Q: What surface of the target does the binder cover?

A: A mostly helical face of a phage protein from Oceanospirillaceae, with hydrophobic side chains flanked by charged ones. The 94-residue minibinder lays its beta strands across it. All structures and effects described here come from computation, with interfaces scored rather than tested by experiment.

Q: The target sequence is: MLTYNECLEMSGLSVGEVNAIAEHEHVDPIIAVALGNYLVEHEGEDKIKKIILDDIAHAERCGDEAHAKLLRRVMEHFIAVHA

The starting binder is: SLEEFLRKLRKYAKLEVEEEGNTVVVLAEVRGKAVAIAQLTEDGGTYTATIYKVNDDPGYISVREVNVFKANTEEGILDKAFRRLEELLIEAAQ

Modelled complex:
Amino acid sequence: MLTYNECLEMSGLSVGEVNAIAEHEHVDPIIAVALGNYLVEHEGEDKIKKIILDDIAHAERCGDEAHAKLLRRVMEHFIAVHA
Amino acid sequence: SLEEFLRKLRKYAKLEVEEEGNTVVVLAEVRGKAVAIAQLTEDGGTYTATIYKVNDDPGYISVREVNVFKANTEEGILDKAFRRLEELLIEAAQ
Repeated sequence: MLTYNECLEMSGLSVGEVNAIAEHEHVDPIIAVALGNYLVEHEGEDKIKKIILDDIAHAERCGDEAHAKLLRRVMEHFIAVHA
Repeated sequence: SLEEFLRKLRKYAKLEVEEEGNTVVVLAEVRGKAVAIAQLTEDGGTYTATIYKVNDDPGYISVREVNVFKANTEEGILDKAFRRLEELLIEAAQ
């Protein structure tokens, strides 16, 4: 399990953002860190936004409103940092 | 060794390496695009390599597990991982 600080140091992303990628791709957090770092370094912020949006849509379709709310906060944070 | 494994892969791809605890993750890029990820883990003398194929397209990225290998030695797992990654990297270069 990666800590909050480890996620920030390795990828430049928050734990919430890393977890959203891991959820979308069905991979361990360390894979999500590697993918996230790659995307940030290759102007792929739009793909990270797409990933978080897909996760939100999935949570809403499943009726998991608490998770959808958490993911909306993750999206807000991502946009605020990576506008 | 891990160093030799990475050195051989660098002949095919640019590598980004992440290390945490007993796990090493290698992301391989061909022509500026991610094409493969390997997760190498050691636990109790058992070595595991999980290989993912990456598709980085306009507006879309996906990651798909394509192999899980196990071995009782570091060199055994690195050999299995290298053979599979080499195939993916060569395929991506075509």

Each mutant edits the incumbent, the best binder so far. What happens with A34->R and Y60->D together?

A: Binder A34 rests against target Y38 and hydrogen-bonds to it through the backbone, while binder Y60 grazes target K47. The modelled interface deteriorates sharply. No reliable pose emerges. Arginine may crowd target Y38, but neither edit can be blamed alone.

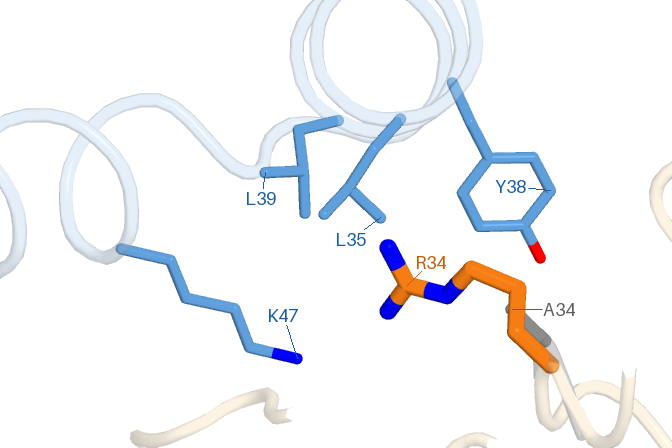
A34->R with target L35, Y38, L39 and K47; the old side chain is gray, the new one orange and the target's residues blue. In every panel, a dashed line is a polar contact in that particular model; only those that persist from model to model count as bonds in the text.

Q: And T23->K with Y52->E?

A: Binder T23 touches target I30, and binder Y52 covers target V27 and I31. The score is essentially unchanged. Lysine keeps the I30 contact and forms a salt bridge with target D28, but glutamate makes little contact, and binder Q39 loses its hydrogen bond to that aspartate. Gains and losses may cancel.

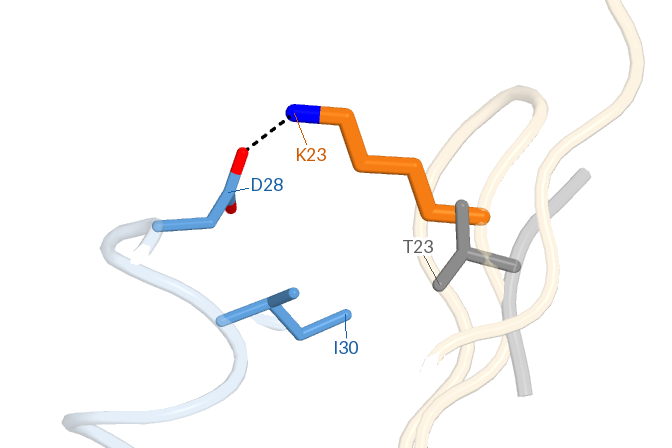
T23->K beside target D28 and I30.

Q: What about L27->I with V63->H?

A: Binder L27 lies against target Y38. Binder V63 contacts target E25 and L35, with a backbone hydrogen bond to the former. This mutant is a far poorer predicted binder. The pose shifts: isoleucine touches target A34 and Y38, while histidine trades valine's contacts for target H26. Losing the hydrophobic contact with target L35 may matter, though the edits are not separated.

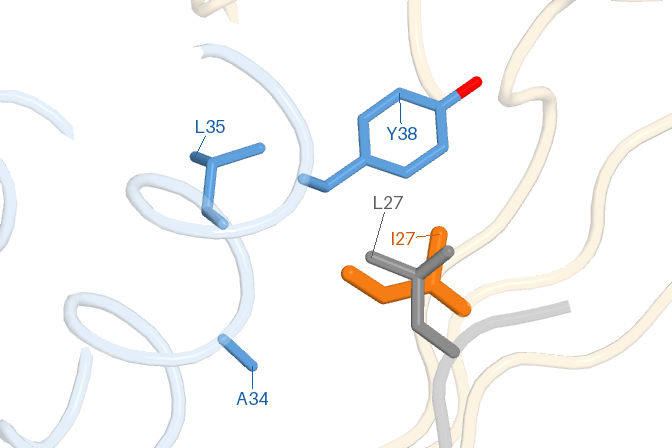
L27->I with target A34, L35 and Y38.

Q: How does E16->D fare?

A: Binder E16 sits near the like-charged target E41. The mutant scores about level with the incumbent. Aspartate is shorter but stays close, so any repulsion probably persists.

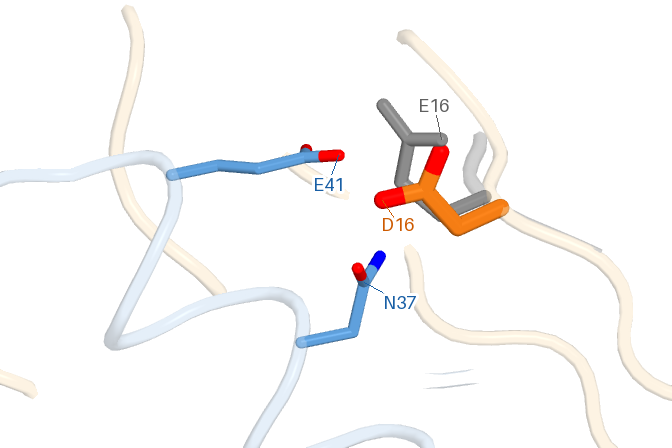
E16->D near target N37 and E41.

Q: And Q39->R?

A: Binder Q39 hydrogen-bonds to target D28 and leans on target I31. The modelled interface holds steady. Arginine keeps both partners, now with a salt bridge to the aspartate, apparently exchanging one polar contact for another of similar worth.

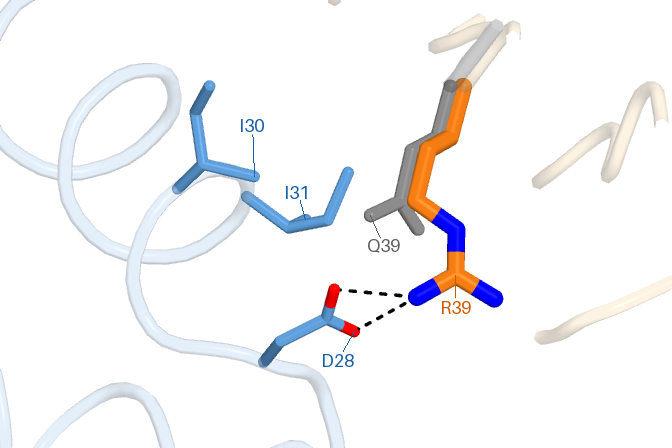
Q39->R with target D28, I30 and I31.

Q: What does S62->D do?

A: Binder S62 only brushes target E25. The score hardly moves. Aspartate puts a negative charge near that glutamate, but solvent may soften the repulsion.

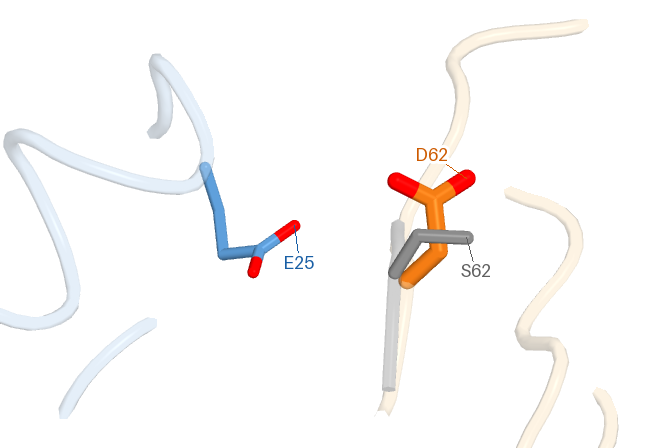
S62->D beside target E25.

Q: And G32->L?

A: Binder G32, in a loop, skims target Y38 and H42. Predicted binding is much the same, so the starting design remains the incumbent. Leucine scarcely reaches either residue, which suggests its bulk goes unused.

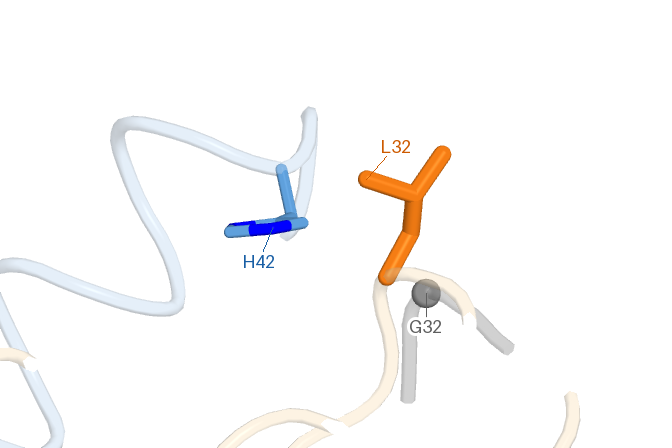
G32->L near target H42.

Q: What about V63->L?

A: Binder V63, on the fifth strand, touches target E25 and L35. The modelled interface improves, and this mutant becomes the incumbent. Leucine retains the backbone hydrogen bond to target E25 while its packing narrows to target L35. No new partner explains the gain, though the longer aliphatic side chain may fit that leucine more snugly.

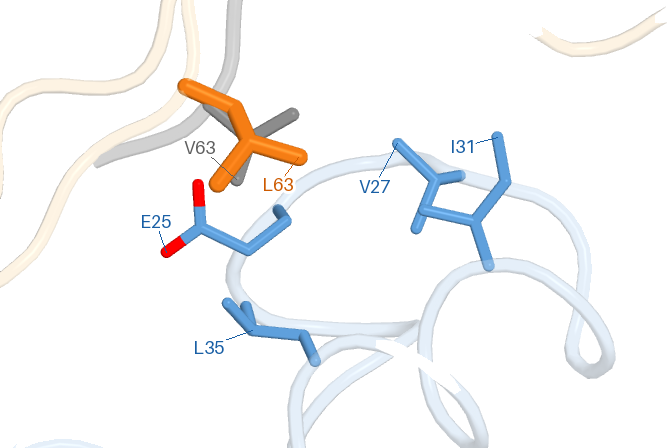
V63->L with target E25, V27, I31 and L35.

Q: How does E18->H compare?

A: In the incumbent, binder E18, on the first strand, lies against target M10, I30, V33 and A34. The mutant is superior by the score, and the edit is carried forward. Histidine contacts target L2, C7, I30 and A34. Binder V17 and E19 now touch target M1, and V17 pairs backbone to backbone with target L2. Removing a charge from this largely nonpolar patch probably helps the strand settle against the target's N-terminus.

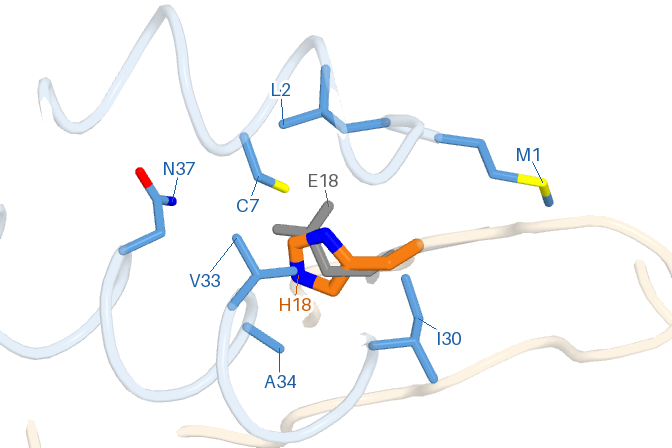
E18->H among target M1, L2, C7, I30, V33, A34 and N37.

Q: And E16->L?

A: Binder E16 is still close to the negative charge of target E41. The mutant scores below the incumbent and is dropped. Leucine removes that pairing but only grazes target Y38. The contacts do not explain the loss; since aspartate is tolerated, the position may prefer a polar side chain.

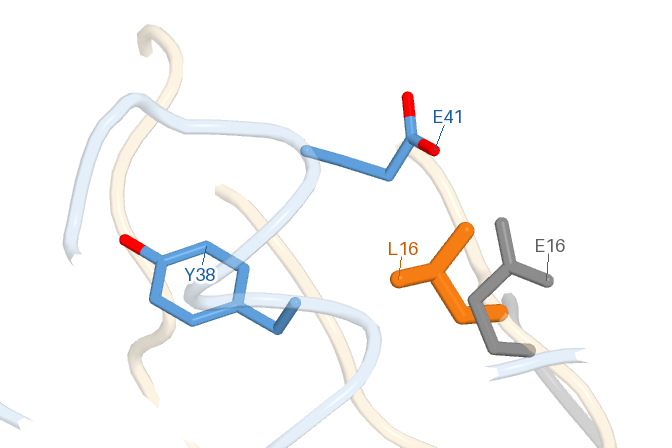
E16->L near target Y38 and E41.

Q: What happens with H18->V and Y60->F?

A: Binder H18 touches target L2, C7, I30 and A34, and binder Y60 now rests on target K50. The result is a better predicted binder, so both edits join the incumbent. Valine keeps target C7, I30 and A34, phenylalanine just brushes target K47, and binder E16 gains a hydrogen bond to target N37. Valine plausibly suits both a strand and a nonpolar patch, but the credit cannot be divided between the edits.

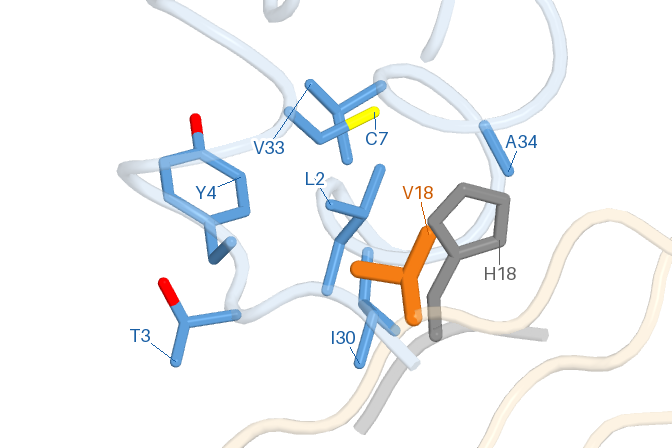
H18->V among target L2, T3, Y4, C7, I30, V33 and A34.

Q: And G32->H with K33->W?

A: The backbone of binder G32 now hydrogen-bonds to target H42, while binder K33 has only a glancing contact with target Y38. The mutant roughly ties with the incumbent. The backbone bond survives and tryptophan hardly engages the tyrosine, so the larger side chains seem to add little.

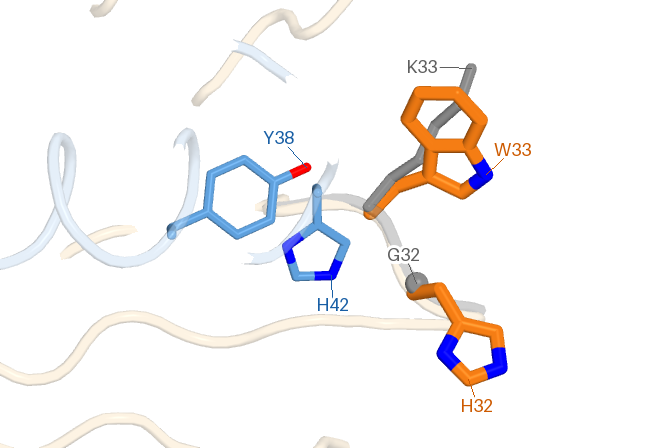
G32->H and K33->W with target Y38 and H42.

Q: What about A34->G?

A: Binder A34 meets target Y38 through both packing and a backbone hydrogen bond. The modelled interface is about as good as before. Glycine loses the packing but keeps the bond, suggesting the methyl group is dispensable.

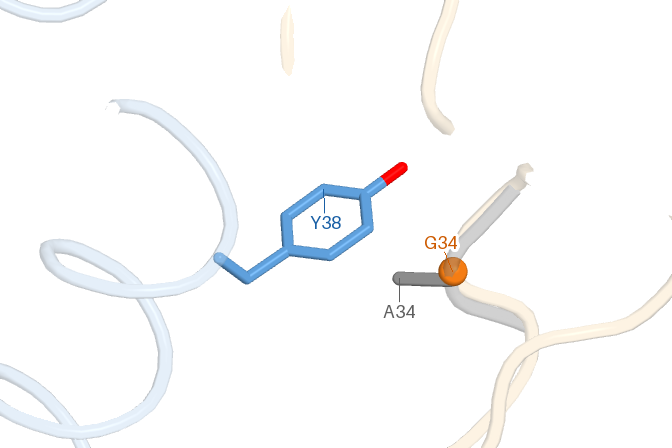
A34->G beside target Y38.

Q: How does E29->I do?

A: Binder E29 lies on target Y38, hydrogen-bonds to target H42 and sits near target E41. The score shows no real change. Isoleucine keeps the tyrosine contact, but target H42 loses its bonds to binder positions 29 and 32. Relief of charge repulsion may offset that.

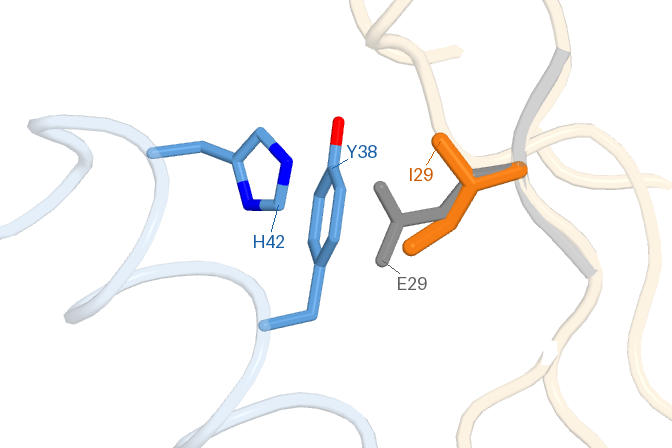
E29->I with target Y38 and H42.

Q: And A28->S?

A: Binder A28, on the second strand, has no consistent contact with the target. Predicted binding stays comparable. Serine makes none either, probably because this side chain faces away, although binder E19 loses a backbone hydrogen bond with target Y4.

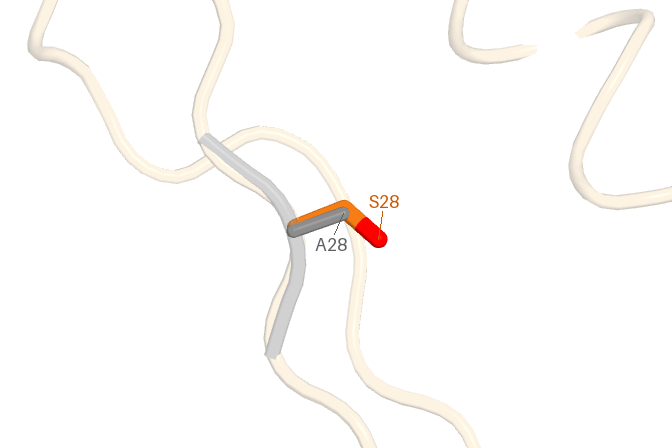
A28->S, with no target residue close enough to draw.

Q: What does E20->D do?

A: Binder E20 leans on target Y4. The mutant is neither superior nor inferior by the score. Aspartate keeps that contact, so the extra length appears unnecessary.

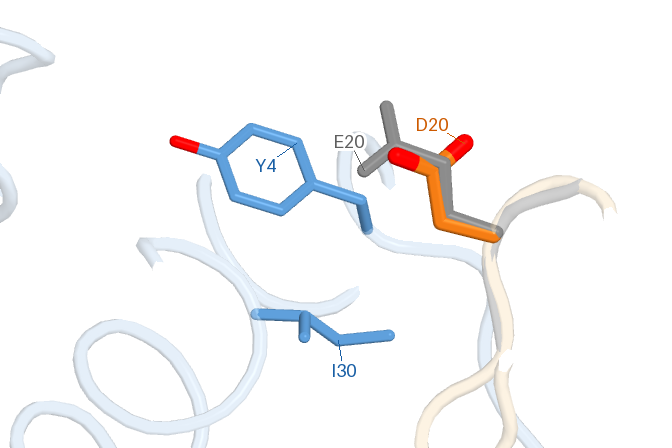
E20->D near target Y4 and I30.

Q: Which design is best overall?

A: The incumbent carrying E18->V, Y60->F and V63->L. It scores far above the start, and its interface is confidently predicted. Its sequence is: SLEEFLRKLRKYAKLEVVEEGNTVVVLAEVRGKAVAIAQLTEDGGTYTATIYKVNDDPGFISLREVNVFKANTEEGILDKAFRRLEELLIEAAQ

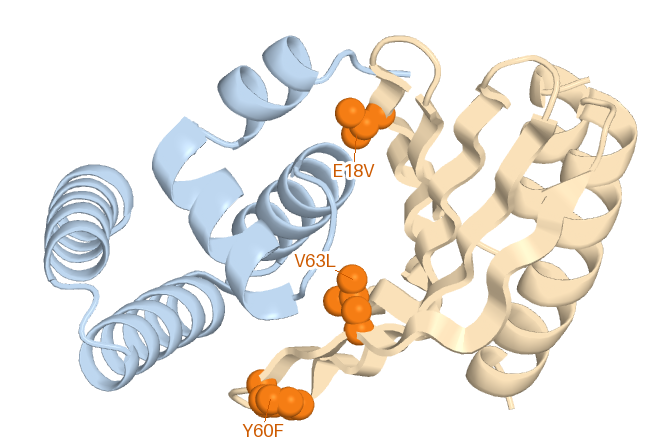
The whole final complex, with the target pale blue, the binder pale orange and side chains that differ from the start as orange spheres.

Q: So what does this target want from a binder?

A: The predictions favor aliphatic side chains on its nonpolar helical face: valine at binder position 18 against target C7, I30 and A34, and leucine at 63 against target L35. Binder V25, I37 and Y52 cover target I31, while binder L27 and I61 flank target Y38.

Polar contacts surround this core. Binder V17 and E19 pair their backbones with the target's N-terminus, and binder D56 bonds to target Y38 and K47. Glutamine or arginine at binder position 39 serves target D28, and an acidic residue at binder position 16 does better than leucine despite the nearby like charge.

The predictions disfavor glutamate at binder position 18 and, most strongly, the pairs A34->R with Y60->D and L27->I with V63->H. Extra bulk at binder positions 32 and 33 brings no computed gain, nor do the mutants that add a salt bridge to target D28.